# Editing a minibinder against a DUF86 protein

How do you grip a surface that is both oily and acidic? This site on a DUF86 domain-containing protein from Methanobrevibacter mixes hydrophobic side chains and glycines with many carboxylates. Covering the oily parts is generally favorable, but polar groups need new partners to replace the water they lose.

The target sequence: MNEKDKRSAETIIDYCDRIADYLNRFDDDKEIYMSDSLYKDACALVIIQMGEFANRFSDEFLEEYDGIEWGQLIGLRNVTAHNYENIIDDIIWEVMHDDVPEIKEYLEKILYH

The starting binder: SKEVRKKYDQYTEKLKLLIELLKSLIEQGDSEETIKDLIDAIASVAKFFKKYIKENYEELINQ

Predicted complex (target, then binder):
């Protein structure tokens, strides 16, 4: 793994931890999330940043470490930036719960084991 | 098998939401670049769902 890909993976792990901290701060309460534009904006920004760093992965990294839906994160970068809709908010909420823990576990395994 | 069905349901719900968003972006006349990015995200999720079904086929059909 080249040094740039390693730094991007470490950065994505840090963002995963930030998502976990946000969810814990508000007791994992979806009603608070859906009603709080600051909370939604903070989550969307972190998800966008994770997609930007995933987009920096080399082709070699993406071929070797294909256990994560990197295309989903990369493809969502511009979509989240353009629209405020309940649909986008729901997608982000599901990514934070279904994908973020899996991404962190996957990256930690390839970096630290 | 409860965990296999849970992951299957997560894939179907994710795809449903992404397709609903695609419809909304097209109706709003969003940029071709944004729509292409969303199509790429859908394709990525669909690819993983196909692999997941293939790997768990026997358990999924015996429910």

All structures and binding changes here come from computation, and none has been checked by experiment. The binder has 63 residues, so every higher residue number below belongs to the target. Each candidate is made from the running best, initially the starting binder, and compared with it. Only edits from an improved candidate carry forward.

## L21V and D37T

Binder Leu21 nestles among target Val79, Ile87, Ile88 and Ile91, while Asp37 touches Gly75 and hydrogen-bonds to Asn78. What do L21V and D37T do to the strength of the complex?

Result: They are predicted to weaken it greatly. No reliable bound structure emerges. Valine may underfill the hydrophobic patch, but either edit could be responsible.

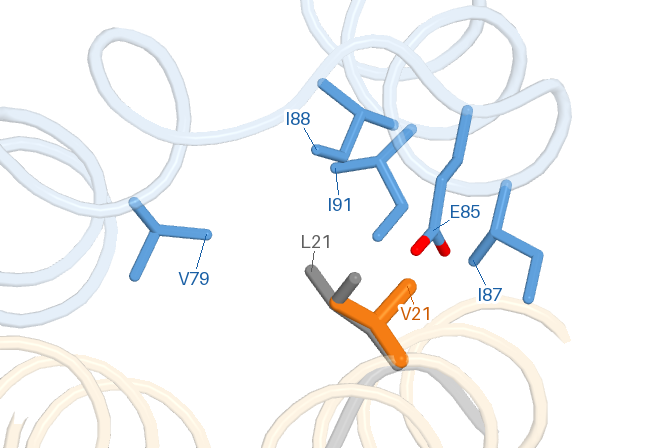
L21V overlaid on the earlier pose near target Val79, Ile87, Ile88 and Ile91, with the old side chain gray, the new orange and target residues blue. Each close-up shows one of several predicted models, with close polar atoms joined by dashes; a bond that most other predictions lack is treated as absent in the text.

## D40N

Asp40, on the binder's second helix, has no lasting target contact. What does D40N do to affinity?

Result: Predicted affinity is essentially unchanged. Asn40 finds no partner either, which may explain why the charge matters little.

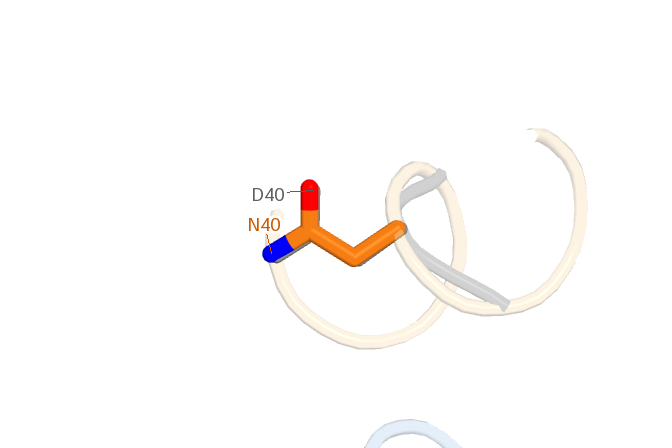
D40N, with no target residue near enough to draw.

## D37M and A41W

Binder Asp37 hydrogen-bonds to Asn78, and Ala41 lies against Gln72 and Gly75. Do D37M and A41W strengthen the binder's hold?

Result: No, modelled binding gets weaker. The binder cannot be placed with confidence. Tryptophan may crowd the target helix, though removing aspartate's hydrogen bond could also matter.

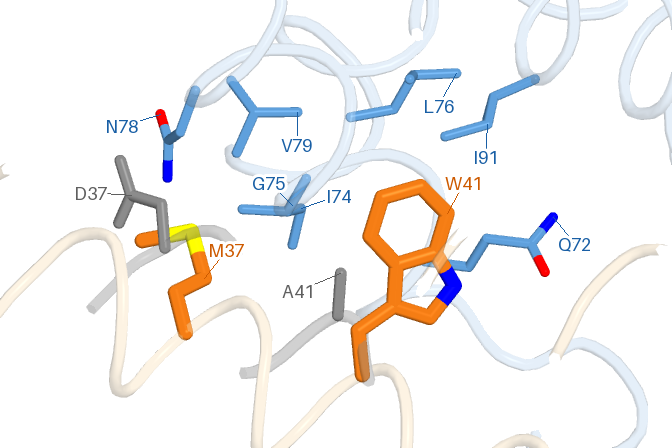
A41W and D37M near target Gln72, Gly75 and Asn78.

## S44R and V45I

Binder Ser44 touches Gly71 and hydrogen-bonds to the backbone of Gln72, a residue Val45 also contacts. Is the S44R, V45I variant a stronger binder?

Result: No, it is predicted to be far weaker. Its placement is uncertain, but two larger side chains may not fit so near the target backbone.

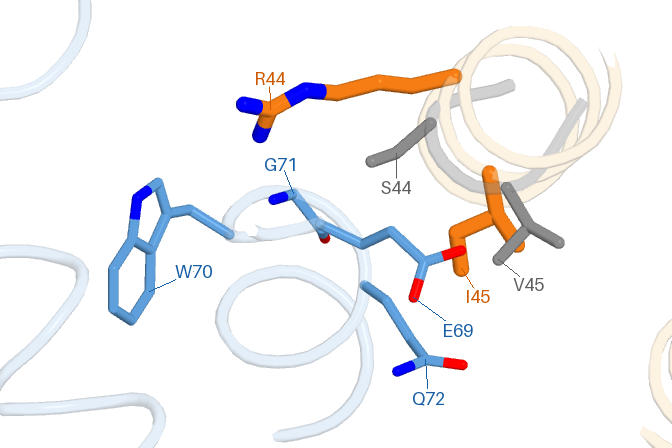
S44R and V45I overlaid on the earlier pose beside target Glu69, Gly71 and Gln72.

## Q28E

Gln28, late in the binder's first helix, hydrogen-bonds to Glu85. Should Q28E be avoided?

Result: Not necessarily; it is predicted to be neutral. Glu28 keeps no steady contact, suggesting that the hydrogen bond contributes little.

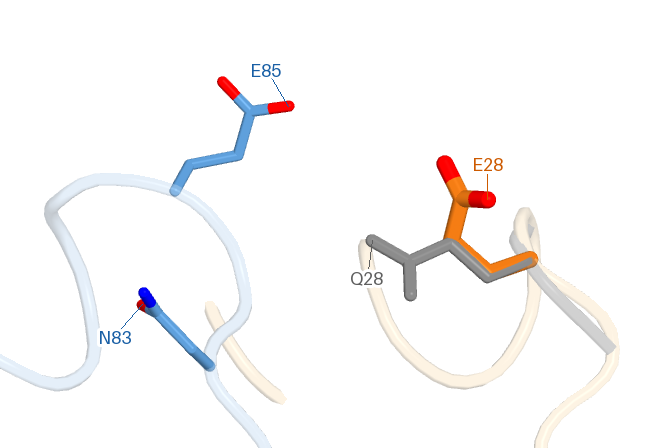
Q28E near target Asn83 and Glu85.

## D30S and D40K

Asp30, in the binder's loop, grazes His82, while Asp40 has no regular partner. What do D30S and D40K do to the strength of the complex?

Result: Nothing notable, by prediction. Ser30 loses touch, and Lys40 only brushes Gly71 and Ile74, apparently trading one marginal contact for others.

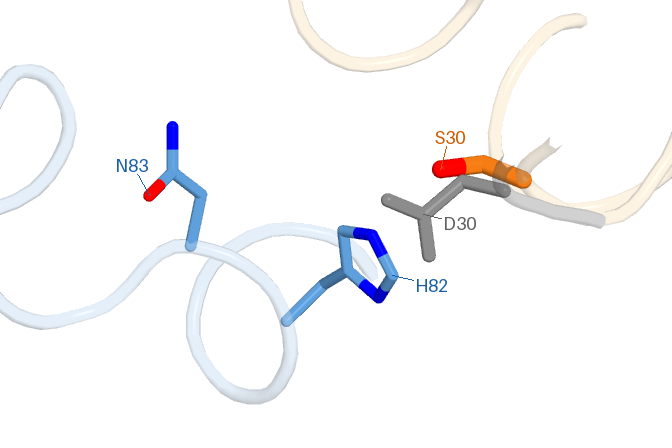
D30S near target His82 and Asn83.

## E13D

Binder Glu13 sits close to another negative charge, target Glu94. How does E13D affect affinity?

Result: Computed affinity hardly moves. The shorter Asp13 only just reaches Glu94, so any repulsion it relieves is probably mild.

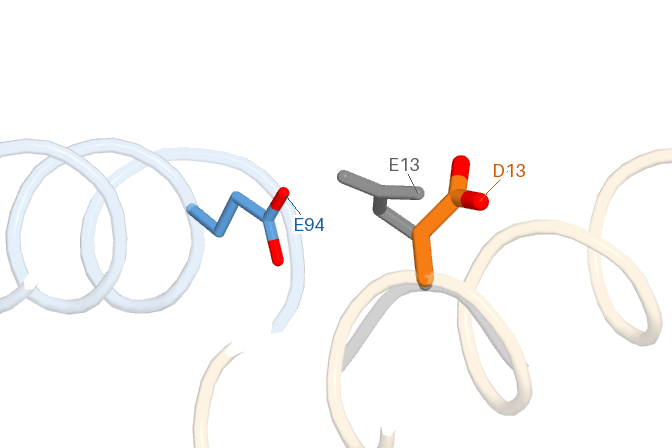
E13D beside target Glu94.

## K7E and E20D

Binder Lys7 forms a salt bridge with Glu102, and Glu20 skims Ile87. Do K7E and E20D tighten the binder's grip?

Result: No, predicted binding gets much weaker. No dependable structure results. Turning a salt bridge into repulsion is the likelier cause, though K7E is not tested alone.

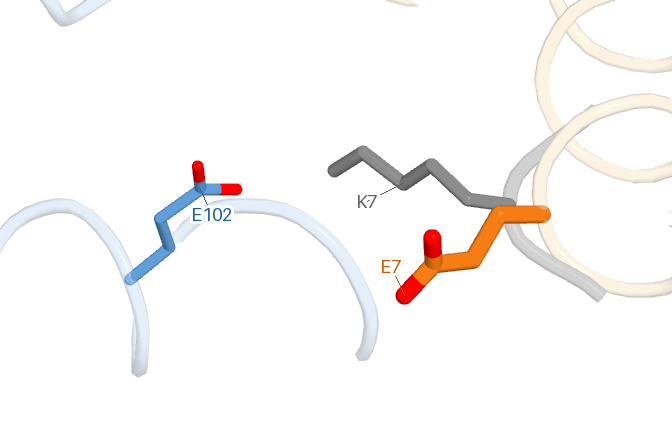
K7E overlaid on the earlier pose beside target Glu102.

## T34N

Thr34, on the binder's second helix, rests against Val79. Is the T34N variant a stronger binder?

Result: No, it is expected to bind about as well. Asn34 hydrogen-bonds to His82, but losing the Val79 contact and Lys14's hydrogen bond to Gln72 may offset that.

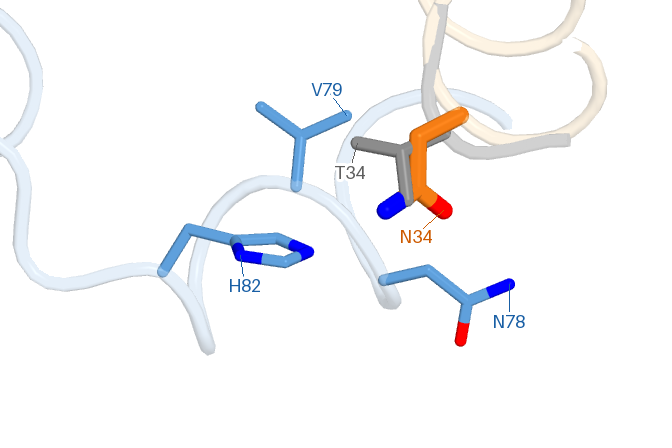
T34N near target Asn78, Val79 and His82.

## S24T

Binder Ser24 hydrogen-bonds to Glu85. Should S24T be avoided?

Result: Not necessarily; the modelled effect is neutral. Thr24 gives up that bond and grazes Ile87, again suggesting that Glu85 is a dispensable partner.

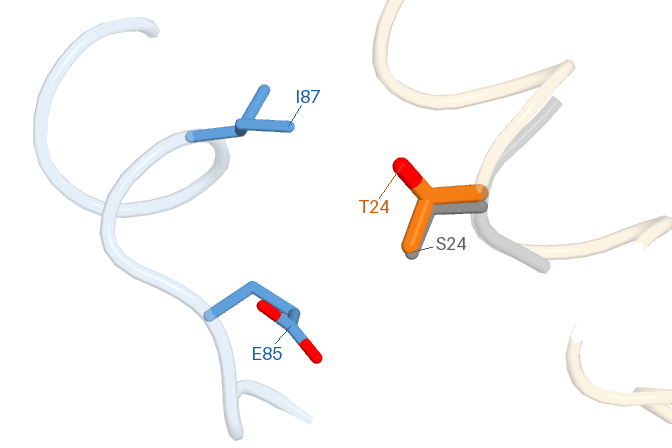
S24T near target Glu85 and Ile87.

## L21K

Binder Leu21 occupies the patch formed by Val79, Ile87, Ile88 and Ile91. What does L21K do to the strength of the complex?

Result: It sharply weakens predicted binding. No convincing bound arrangement remains, probably because burying a charge among hydrocarbon side chains is costly.

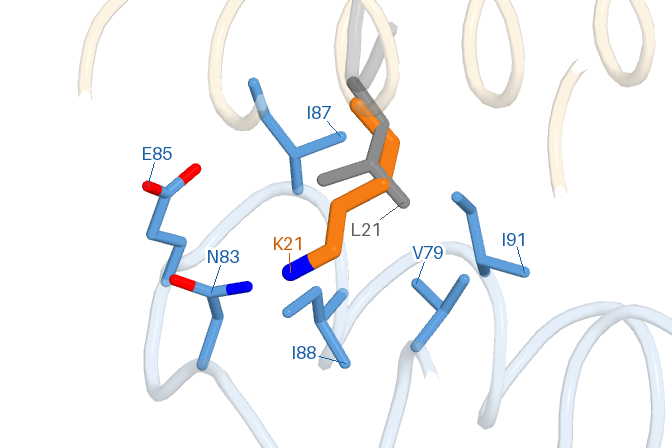
L21K overlaid on the earlier pose among target Val79, Ile87, Ile88 and Ile91.

## Q28N and D30E

Binder Gln28 hydrogen-bonds to Glu85, while Asp30 scarcely reaches His82. What do Q28N and D30E do to affinity?

Result: They raise predicted affinity, and both enter the running best. Asn28 settles against Tyr84, while Glu30 packs against and hydrogen-bonds to both His82 and Tyr84. Glutamate's extra reach plausibly helps, but the credit belongs to the pair.

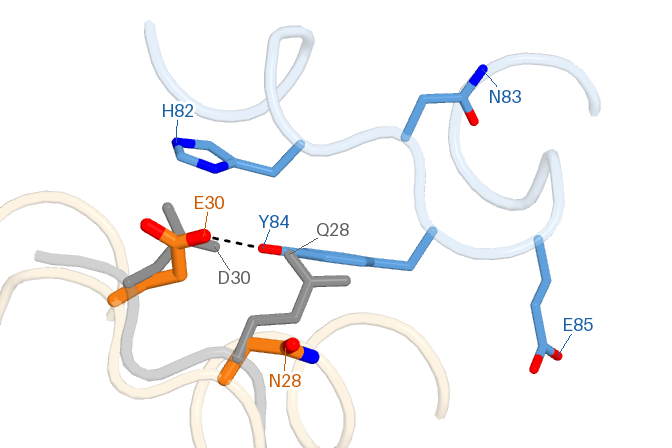
D30E and Q28N near target His82, Tyr84 and Glu85.

## A41Y

The methyl group of binder Ala41 faces Gln72 and Gly75. Does A41Y strengthen the binder's hold?

Result: No, computed binding gets far weaker. There is no trustworthy structure to inspect. Glycine lets helices approach closely, probably leaving too little room for a ring.

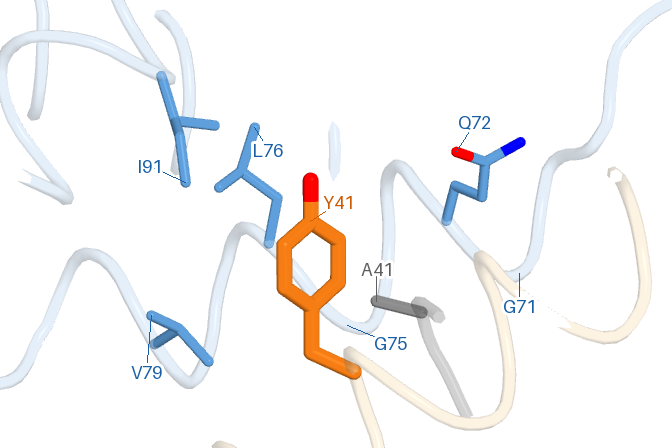
A41Y near target Gly71, Gln72 and Gly75.

## F48R

Binder Phe48 lies across the target loop at Gly67, Ile68 and Glu69. Is the F48R variant a stronger binder?

Result: No, it is predicted to be weaker. Arg48 hydrogen-bonds to the Gly67 backbone, touches Glu69 and forms a salt bridge with Glu102. These gains may not repay losing the ring's packing and restraining a flexible side chain.

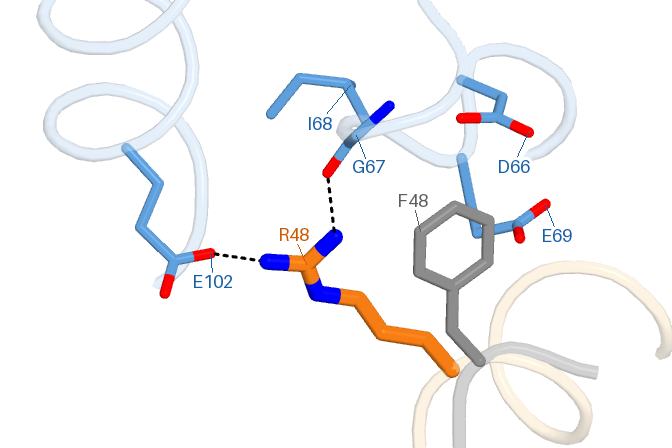
F48R near target Gly67, Ile68, Glu69 and Glu102.

## L21V and A41Q

Binder Leu21 fills the hydrophobic patch, and Ala41 meets Gln72 and Gly75. Should L21V with A41Q be avoided?

Result: Yes, predicted binding drops steeply. The binder has no reliable placement. Valine may be too short, glutamine too long, or both.

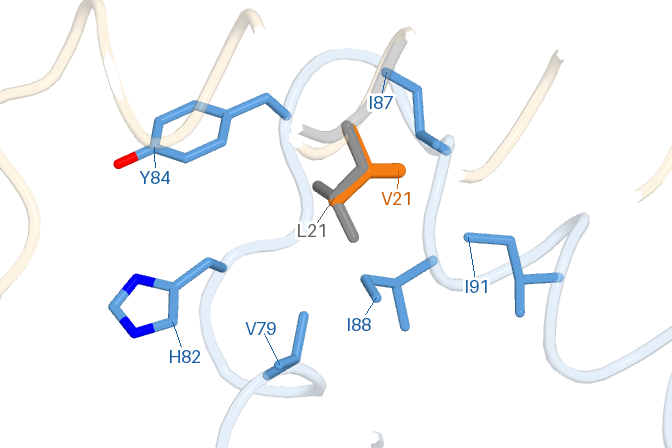
L21V overlaid on the earlier pose near target Val79, Ile87, Ile88 and Ile91.

## S24H and V45L

In the running best, Ser24 touches Tyr84 and Val45 touches Gln72. What do S24H and V45L do to the strength of the complex?

Result: Nothing notable is predicted. His24 contacts Tyr84 and Glu85, and Leu45 shifts to Glu69. Meanwhile Leu21 loses Ile91 and Ala41 loses Gly75, so gains and losses may cancel.

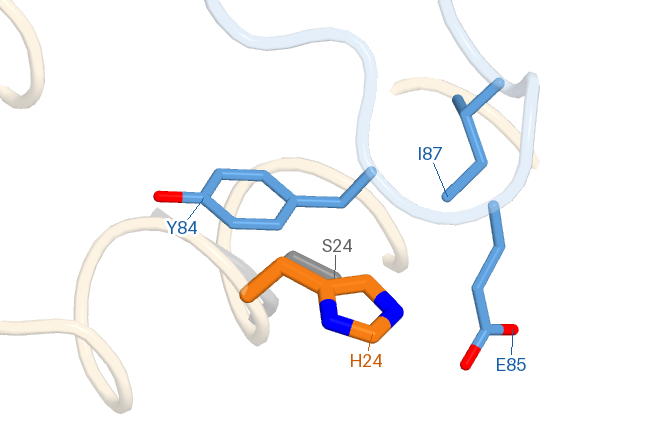
S24H near target Tyr84, Glu85 and Ile87.

## F48H

Binder Phe48 covers Gly67, Ile68 and Glu69. How does F48H affect affinity?

Result: It raises computed affinity and joins the running best. His48 lies against Ile68 and Glu69 and hydrogen-bonds to the backbone of Asp66 and Ile68. Unlike arginine, histidine adds polar bonds while keeping a compact ring, which may suit this loop.

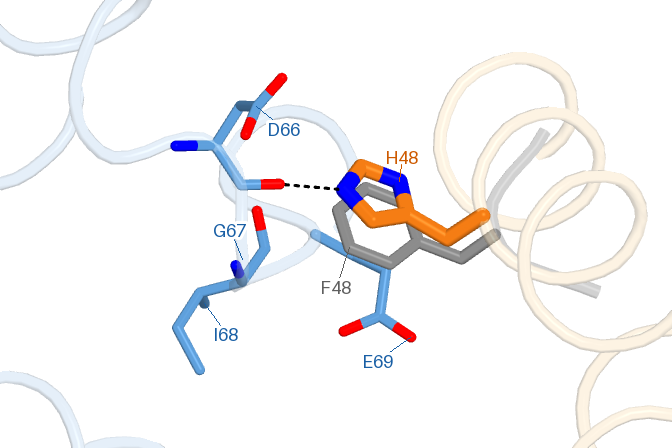
F48H beside target Asp66, Gly67, Ile68 and Glu69.

## S44D

Binder Ser44 now touches Gly71 and hydrogen-bonds to its backbone. Does S44D strengthen the binder's hold?

Result: Yes, modelled binding strengthens, and the edit is kept. Asp44 contacts Glu69 and hydrogen-bonds to the backbone of both Gly71 and Gln72. Backbone NH groups near the start of a helix often welcome a carboxylate, which could explain why an acid helps on an acidic target.

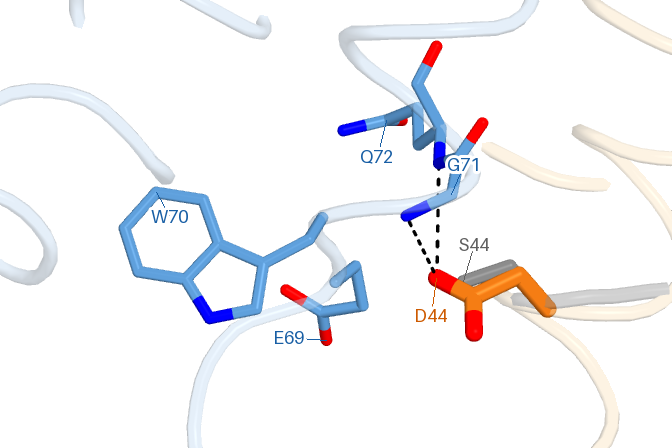
S44D beside target Glu69, Gly71 and Gln72.

## Q10H and L18M

On the binder's first helix, Gln10 touches and hydrogen-bonds to Asp98, while Leu18 meets Ile91. Is the Q10H, L18M variant a stronger binder?

Result: Yes, it is predicted to be stronger, and both edits stay. His10 hydrogen-bonds to Glu94, Asp98 and Asp99. Met18 keeps Ile91 and also reaches Gln72 and Leu76. The wider polar network, the added packing or both could be responsible.

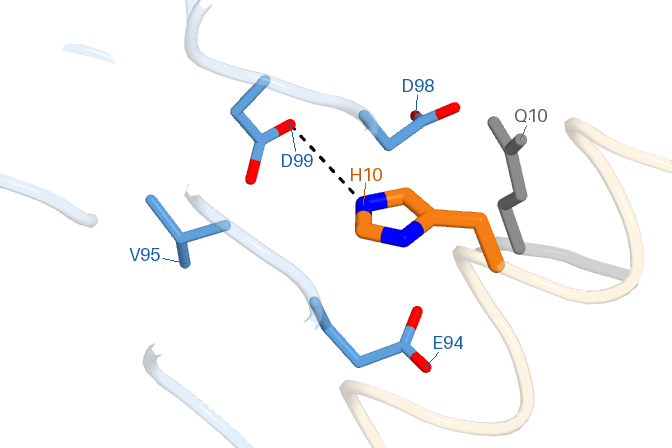
Q10H near target Glu94, Asp98 and Asp99.

## What this target wants

The overall best design carries Q10H, L18M, Q28N, D30E, S44D and F48H, and is predicted to bind far better than the starting binder.

Its sequence: SKEVRKKYDHYTEKLKLMIELLKSLIENGESEETIKDLIDAIADVAKHFKKYIKENYEELINQ

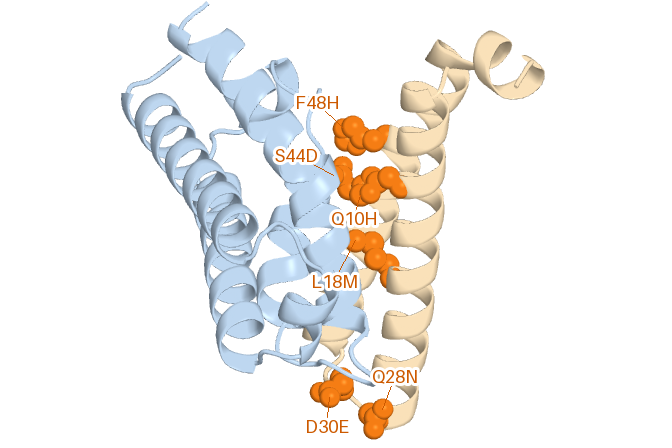
The final complex, with the target pale blue, the binder pale orange and side chains that differ from the start as orange spheres.

At the center, the predictions favor a snug hydrophobic fit: leucine at binder position 21 against the target's valine and isoleucines, supported by Leu17 and Met18, and a small alanine at 41 opposite Gly75.

Around that center, they favor well-placed polar groups. Binder Lys7, His10 and Lys14 meet the target's carboxylates, Asp44 and the His48 ring bond to its backbone, and Asn28 and Glu30 together engage the His82 and Tyr84 loop. The edits tried at binder positions 13, 24, 34 and 40 make little predicted difference.

The predictions argue against lysine at 21, a bulky ring at 41 and arginine at 48. On the less certain evidence of paired edits, they also discourage shortening Leu21, reversing the charge of Lys7 and putting arginine at 44.